# Mutational analysis of a minibinder against a putative restriction endonuclease domain

The target was a putative restriction endonuclease domain-containing protein from a Verrucomicrobiota bacterium.

Target sequence: METIATLEKAVVGADSGRRYTYDELLAEMPESNLPCELWDGEVITSPTPSFHHQQLVARFSYRLYEWVSKQKLGKVVTGPIDMVLSAHRVMQPDVAFVAKDRLSIIGRSINGPVDLAVEIISLGGRDRDRLQKRDLYEQYGVQEFWLVDPEAQTVEVLCLEQGRYQLHARFTLGQNATSRLLPGFEMPVTVLFQGEV

Starting binder sequence: HSAFRRMLREVRERIMEEARALGLSPQEQEIVLAILRLQRRSRYRATIEEDGDYLRHRFEDDPDASEDEFVERLLAFLEKLVRILWRRRQ

The two are predicted to dock like this:
């Protein structure tokens, strides 16, 4: 009689491709600032982000860092930074927040889900960023997920409730995007996309 | 030490010279080097699938490939990777 593990392997995979763990990736790639993720053990790379993308990262991270630091709530970081969710799953959020009582997950990499993750959609990855990253962050317990869409000039905020993301709100130009995890934090959408002036 | 190691160093030197000549950024050059390092020890056959902005790098074990076959495919694959990265800058 075949084991359950053997049957599940036969049913799931016809794919004979190499699956990397994070440790295996690190052994072949020394210190890395590369935009390189592991998705179910597959190596995923992306090109250098545009100036506009990085400008949005800078504007978002500045306001988040300022609020978090003033309130002494934890730590804020920008990508590329490895968030290790499992041996075969490593993600790189564009901006991340780790709460003060969870700072123990921070080492050379972040060893576990961050508390708040921000993804800034690129034109080439729009549907995948919305669907796949939403599902993965939900699965691994990222408490709050901010999806920033530069083309639509919108900000969507999803909050984890009983293991599932619920939409907190969708914000557009002229509105201040808010956080449930960080009460009082505001990201003015017009300032985010257009700057101050 | 071995002739195989010398061939791999020659592939690396050729590919990195081409990457620099095409004007790939330092980060793009590091991506090429990282992917080469993932392949060097185990004779993996590598393919690239473009998925929006992402490049999916799939590696398949090919234990029956001769050293010459591996070097030839490695060079062809890395030339393809360099060409994709260069094209995306345009």
């Amino acid at each position: 009689m075949e084991t359950i593990a053997t049957l599940e392997k036969a049913v799931v995979g016809a794919d004979s491709g190499r699956r990397y763990t994070y440790d295996e990736l690190l052994a072949e790639m020394p210190e890395s600032n590369l935009p390189c993720e592991l998705w179910d053990g597959e190596v995923i790379t992306s090109p250098t982000p545009s100036f506009h993308h990085q400008q949005l990262v800078a504007r978002f991270s500045y306001r988040l860092y300022e609020w978090v630091s003033k309130q002494k709530l934890g730590k804020v970081v920008t990508g590329p930074i490895d968030m290790v969710l499992s041996a075969h799953r490593v993600m790189q959020p564009d901006v991340a927040f780790v709460a003060k009582d969870r700072l123990s997950i921070i080492g050379r990499s972040i060893n576990g889900p961050v508390d708040l993750a921000v993804e800034i959609i690129s034109l080439g990855g729009r549907d995948r960023d919305r669907l796949q990253k939403r599902d993965l962050y939900e699965q691994y317990g990222v408490q709050e997920f901010w999806l920033v869409d530069p083309e639509a000039q919108t900000v969507e905020v999803l909050c984890l409730e009983q293991g599932r993301y619920q939409l907190h709100a969708r914000f557009t130009l002229g509105q201040n995007a808010t956080s449930r995890l960080l009460p009082g934090f505001e990201m003015p959408v017009t300032v985010l996309f257009q700057g101050e002036v | 030490h071995s002739a195989f190691r010398r061939m791999l160093r020659e592939v690396r030197e050729r590919i990195m010279e081409e990457a620099r000549a095409l004007g790939l950024s330092p980060q793009e050059q590091e991506i090429v080097l990282a992917i080469l390092r993932l392949q060097r020890r185990s004779r993996y056959r590598a393919t690239i699938e473009e998925d929006g902005d992402y490049l999916r790098h799939r590696f398949e074990d090919d234990p029956d490939a001769s050293e010459d076959e591996f070097v030839e495919r490695l060079l062809a694959f890395l030339e393809k990777l360099v060409r994709i990265l260069w094209r995306r800058r345009q």

All structures and binding outcomes described here were predicted computationally, and none was measured.

## The binder's second strand

The first candidate carried Tyr54Arg, in the binder's second strand. Tyr54 had rested against target Ile44, Ser46, Arg128 and Lys133, and hydrogen-bonded to Lys133. Versus the starting design, it was predicted to bind about equally well, and it was not kept. The arginine formed salt bridges with target Glu37 and Asp129 but lay near the positive Lys133, so attraction and repulsion may have cancelled.

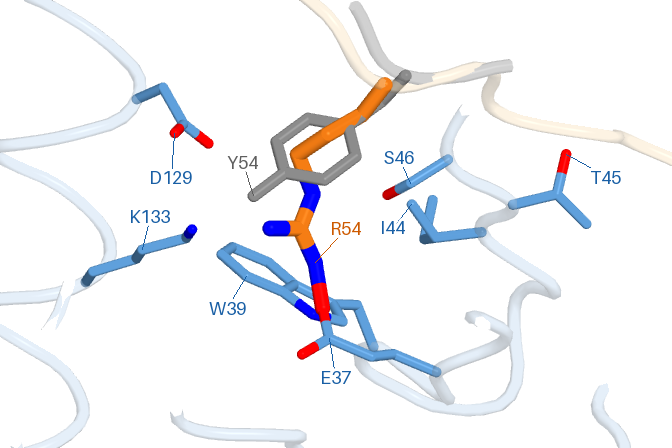
Tyr54Arg near target Glu37, Asp129 and Lys133, with the old side chain in gray, the new one in orange and target residues in blue. Only one of the repeated predictions is pictured each time, with dashes for its possible hydrogen bonds; a bond that most other predictions lack is treated as absent in the text.

Arg56Leu and His57Tyr were introduced together. Arg56 had paired with target Glu42 and touched Ile44, while His57 had contacted target Val43 and Thr45 and hydrogen-bonded to both. The predictions suggested that this variant may well bind more tightly than the starting design, and both mutations were carried forward. Leu56 gave up the salt bridge but stayed against Ile44, and Tyr57 kept the hydrogen bonds while also reaching Ile44. Better coverage of this largely nonpolar stretch may have helped, although neither mutation could be credited alone.

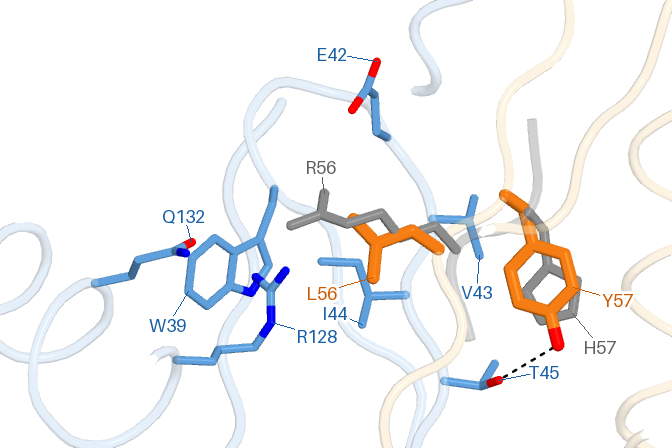
Arg56Leu and His57Tyr beside target Glu42, Val43, Ile44 and Thr45.

Phe59Tyr altered a residue that lay against target Tyr20 and shared a backbone hydrogen bond with target Arg18. It ranked as a heavy loss for predicted binding relative to the best design so far, and was discarded. No reliable complex was obtained, so any penalty for accommodating the added hydroxyl remained conjecture.

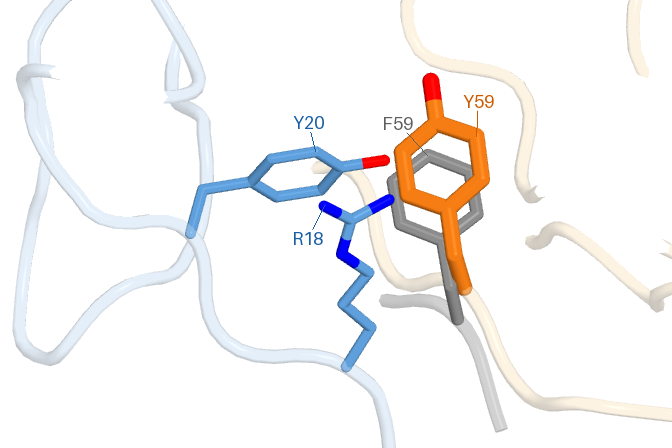
Phe59Tyr beside target Arg18 and Tyr20.

## The binding helix and adjoining strands

The next candidate combined Ala34Ser, in the binder's second helix, with Tyr57Phe. Ala34 had touched target Met29, and Tyr57 had covered target Val43 to Thr45, with a hydrogen bond to Thr45. With both applied, predicted binding fell sharply, and neither was kept. The binder could not be placed confidently. A polar serine beside methionine or the loss of the tyrosine hydroxyl could each have been responsible.

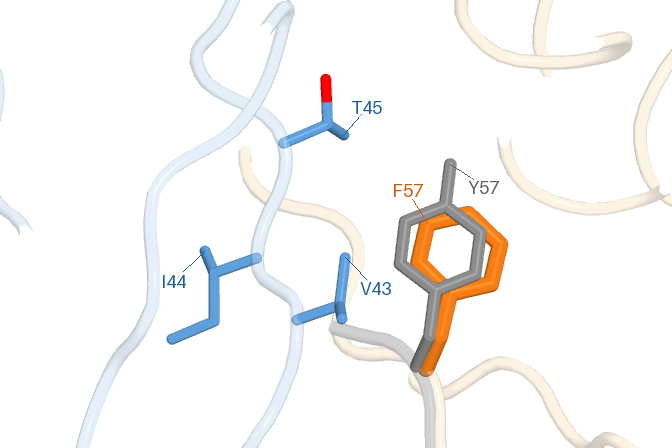
Tyr57Phe beside target Val43, Ile44 and Thr45.

Arg37Ser shortened a helix residue that lay along target Glu28 and hydrogen-bonded to its backbone. According to the predictions, it probably impaired binding severely, and it was set aside. Serine kept the hydrogen bond, but Glu28 lost its packing against binder residues 37 and 38. The long arginine side chain may therefore have mattered more than the bond.

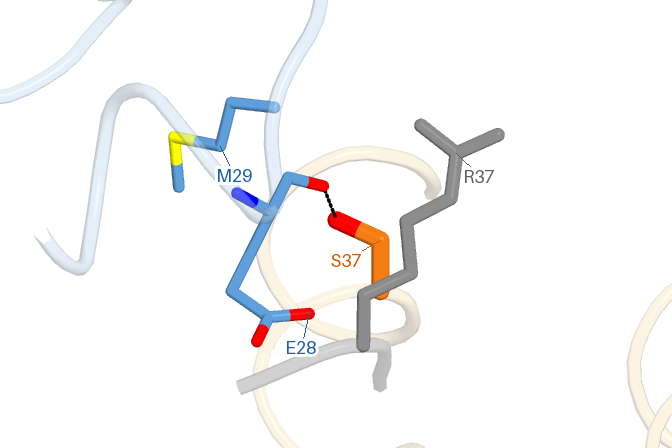
Arg37Ser near target Glu28 and Met29.

Tyr44Thr lay in the binder's first strand, where the tyrosine had touched and hydrogen-bonded to target Arg18. Versus the best design so far, it was predicted to bind better, and it was retained. Threonine hydrogen-bonded to target Tyr20 instead. Binder Ile31 gained contact with target Leu34 and Thr45, and binder Arg41 with Glu28, although some other helix contacts were lost. The smaller, strand-favoring residue may have let the helix settle differently.

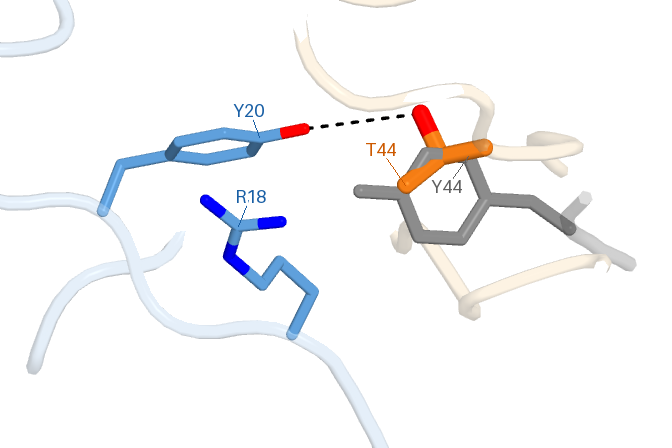
Tyr44Thr beside target Arg18 and Tyr20.

Tyr54Arg was then tested in this updated design, where Tyr54 touched target Ile44, Ser46 and Asp129 and hydrogen-bonded to Lys133. Taken alone, the mutation was predicted to tighten binding, and it was carried forward. Arg54 lay against target Trp39 and Ile44 and paired with Asp129, while binder Asp51 gained a salt bridge to target Arg126. The close approach to Lys133 seen earlier was absent, which may explain the different result.

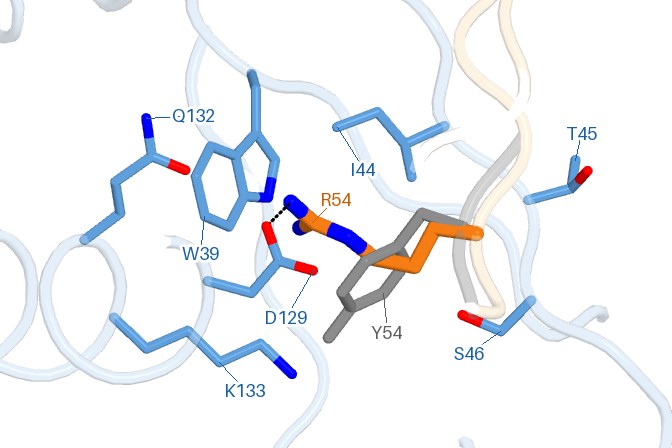
Tyr54Arg among target Trp39, Ile44, Asp129 and Lys133.

Leu55Pro changed a strand residue whose backbone hydrogen-bonded to that of target Thr45. It proved a major setback for predicted binding and was dropped. No dependable model emerged. Proline lacks an amide hydrogen and fits strands poorly, so it probably disrupted the pairing between the chains.

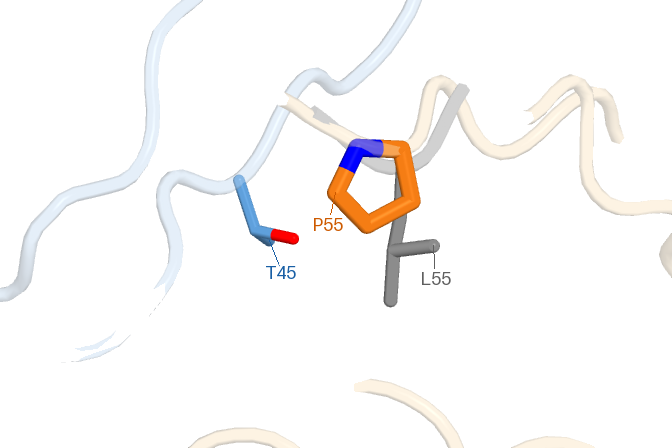
Leu55Pro beside target Thr45.

Arg41Phe and Gly52Phe were made together. Arg41, in the helix, had formed a salt bridge with target Glu28, and Gly52, in a loop, had only grazed target Gly124 and Arg126. With this pair, predicted binding went down steeply, and both were rejected. The binding mode was uncertain. Either the lost charge pair or a bulky ring replacing a flexible glycine might have been the cause.

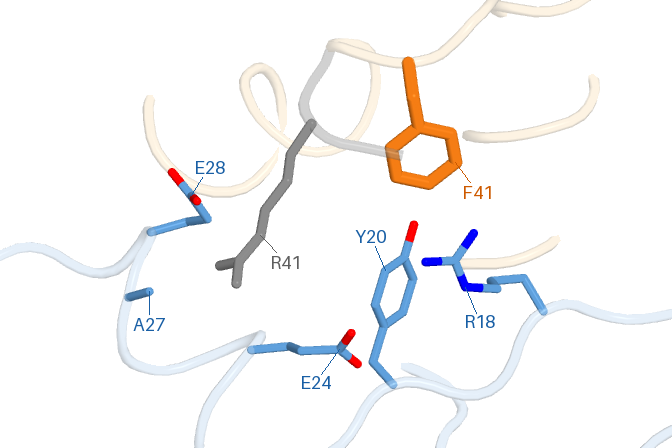
Arg41Phe near target Glu24 and Glu28, with the variant laid onto the earlier design's pose.

Another candidate paired Tyr57Thr with Glu60Arg, both in the second strand. Tyr57 had contacted and hydrogen-bonded to target Val43 and Thr45, whereas Glu60 had merely brushed target Ser16 and Arg18. The pair probably weakened predicted binding greatly and was not adopted. Again no trustworthy complex resulted. Removing the ring or placing a positive charge near Arg18 were both plausible, inseparable explanations.

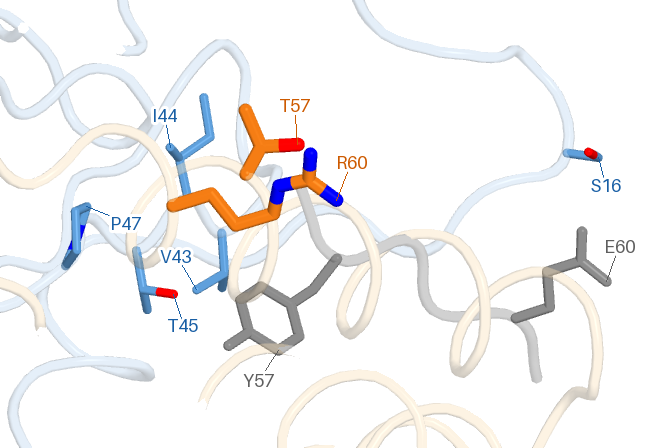
Tyr57Thr and Glu60Arg near target Ser16, Val43 and Thr45, with the variant laid onto the earlier design's pose.

## The surface around target Tyr20 and Met29

Phe59Ala removed a ring that contacted target Tyr20 and Val43. Versus the best design so far, it was predicted to bind far worse, and phenylalanine was kept. Alanine preserved the backbone bond to target Arg18 and still touched Tyr20, but no longer reached Val43. Reduced nonpolar packing may have been costly in this design, despite new contacts elsewhere.

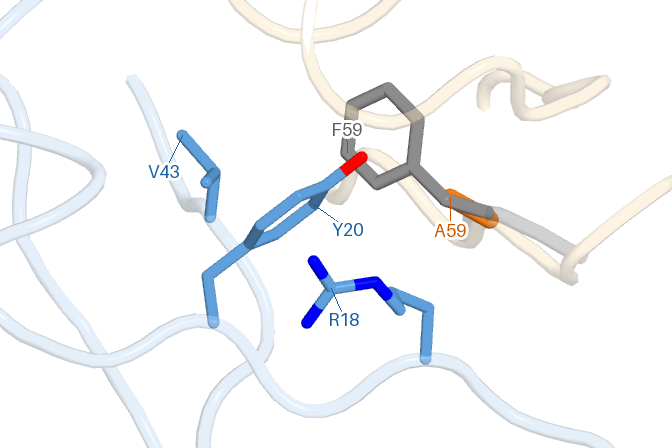
Phe59Ala beside target Arg18, Tyr20 and Val43.

Ala34Pro changed a helix residue that now only skimmed target Glu28, Met29 and Leu34. Taken alone, this variant was expected to bind less tightly than the best design so far, and it was discarded. Proline contacted Met29, but binder Glu30 and Ile31 lost contact with target Pro30 and Pro35, respectively, consistent with a distorted helix.

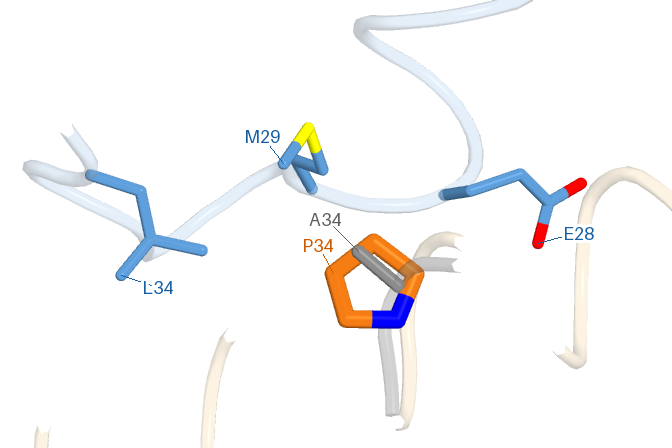
Ala34Pro near target Glu28, Met29 and Leu34.

Ala34Leu replaced the same lightly engaged alanine. It counted as a gain for predicted binding and was carried forward. The leucine reached target Leu25, Glu28, Met29 and Leu34, and binder Arg37 regained its bond to the Glu28 backbone. A larger, helix-compatible side chain apparently filled a mostly hydrophobic space that alanine had left open.

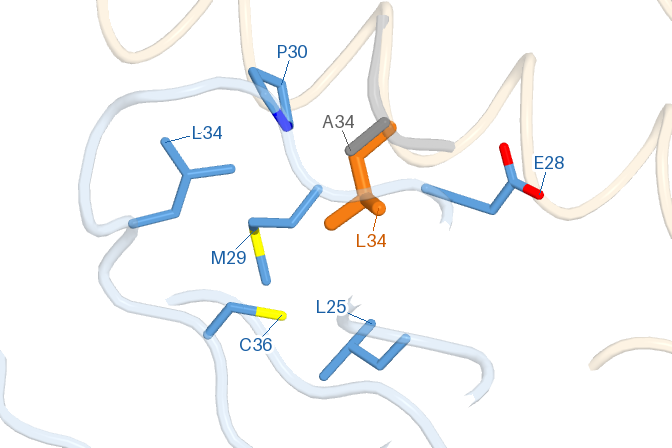
Ala34Leu among target Leu25, Glu28, Met29 and Leu34.

Phe59Ile was tested next, with the phenylalanine now contacting target Arg18, Tyr20 and Val43. When it was applied, predicted binding went down, and it was not retained. Isoleucine kept the backbone bond but packed only against Tyr20, suggesting that it covered this surface less well than the flat ring.

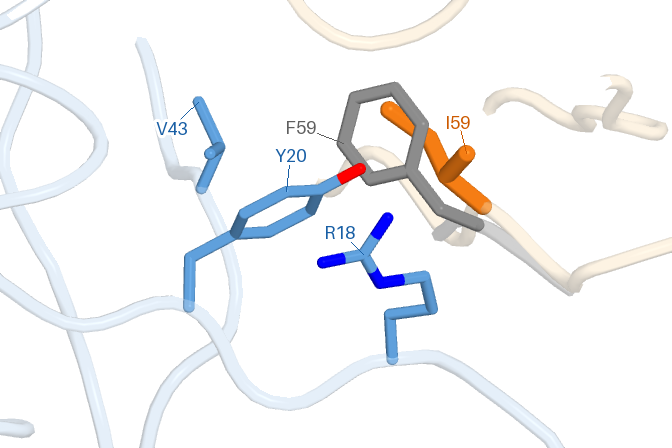
Phe59Ile beside target Arg18, Tyr20 and Val43.

Leu38Phe enlarged a helix residue that touched target Tyr20 and Glu28 and hydrogen-bonded to Tyr20 through its backbone. In the predictions it probably impaired binding, so leucine stayed. The ring additionally reached target Glu24, Leu25 and Val43, but the hydrogen bond disappeared and binder Phe59 lost its packing against Arg18. The extra bulk may have displaced more useful interactions.

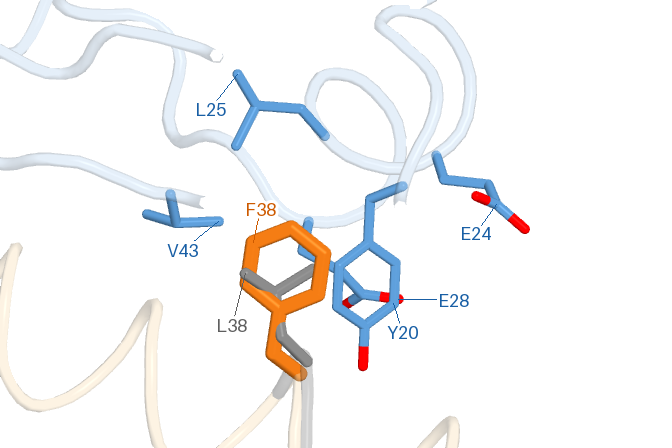
Leu38Phe among target Tyr20, Glu24, Leu25, Glu28 and Val43.

Leu56Arg was then combined with Phe59Ala. Leu56 had touched target Ile44, and Phe59 had touched target Arg18, Tyr20 and Val43. Versus the best design so far, the pair was predicted to bind about equally well, and it was not adopted. Arg56 restored the salt bridge to target Glu42, while Ala59 kept its backbone bond and Tyr20 contact. The salt bridge, or the binder's Leu34 acquired since Phe59Ala was first tried, may have offset the missing ring.

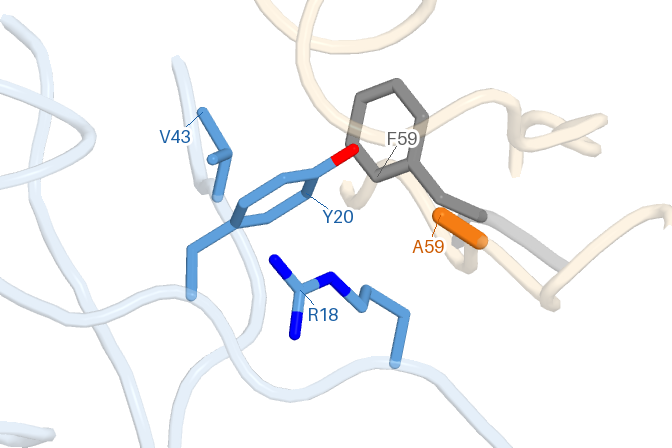
Phe59Ala beside target Arg18, Tyr20 and Val43.

Phe59Tyr was revisited, again replacing the ring that lay against target Arg18, Tyr20 and Val43. The predictions indicated that this variant may well bind less tightly than the best design so far, and it was rejected. Tyrosine made the same contacts as phenylalanine, so these did not explain the decline.

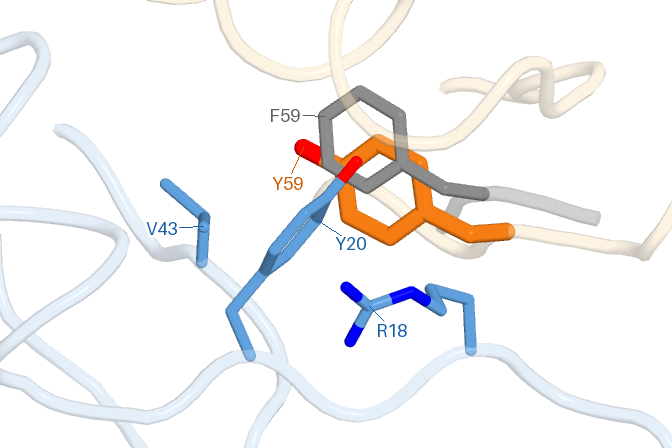
Phe59Tyr beside target Arg18, Tyr20 and Val43.

## The binder's third helix

Val71Ala changed a third-helix residue with no consistent target contact. It was judged neutral for predicted binding and was not kept. Alanine likewise stayed clear of the target, which probably accounted for the result.

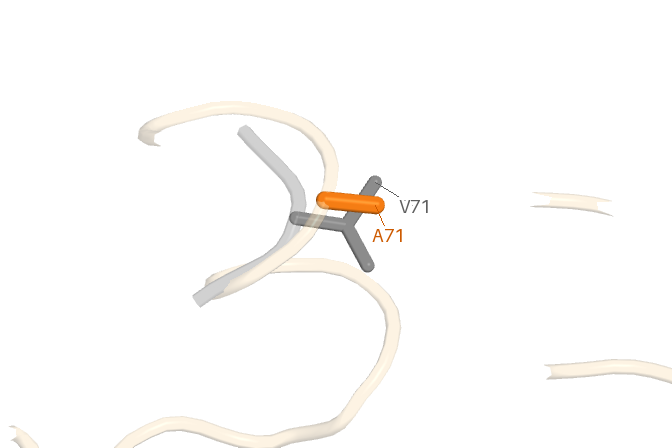
Val71Ala, with no target residue close enough to be drawn.

## The overall best design

The best design carried Ala34Leu, Tyr44Thr, Tyr54Arg, Arg56Leu and His57Tyr. It was predicted to bind far better than the starting design, with a confidently modelled interface.

Final binder sequence: HSAFRRMLREVRERIMEEARALGLSPQEQEIVLLILRLQRRSRTRATIEEDGDRLLYRFEDDPDASEDEFVERLLAFLEKLVRILWRRRQ

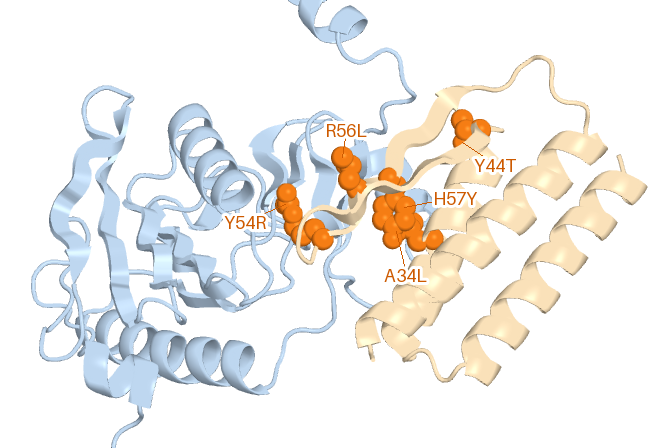
The final complex, with the target in pale blue, the binder in pale orange and side chains that differ from the start as orange spheres.

## What the target favored

The predictions favored a binder strand whose backbone paired with target Thr45, Val43 and Arg18 through positions 55, 57 and 59. Tyrosine at 57, gained together with Leu56, was present in every improved design. Phenylalanine at 59 outperformed every single substitution, although alanine was tolerated in a later design with Arg56. Arginine at 54 was favored when it paired with target Asp129 without crowding Lys133, and a small threonine at 44 was preferred to tyrosine near target Arg18 and Tyr20.

On the binder's helix, the predictions favored leucine at 34 for the hydrophobic patch around target Met29, leucine at 38 beside Tyr20, and a long arginine at 37 against Glu28, to which binder Arg41 also formed a salt bridge. They argued against proline at 34 or 55, serine at 37, phenylalanine at 38 and tyrosine at 59. Replacing Tyr57, Arg41 or Gly52 also appeared risky, though these were replaced only in double mutants.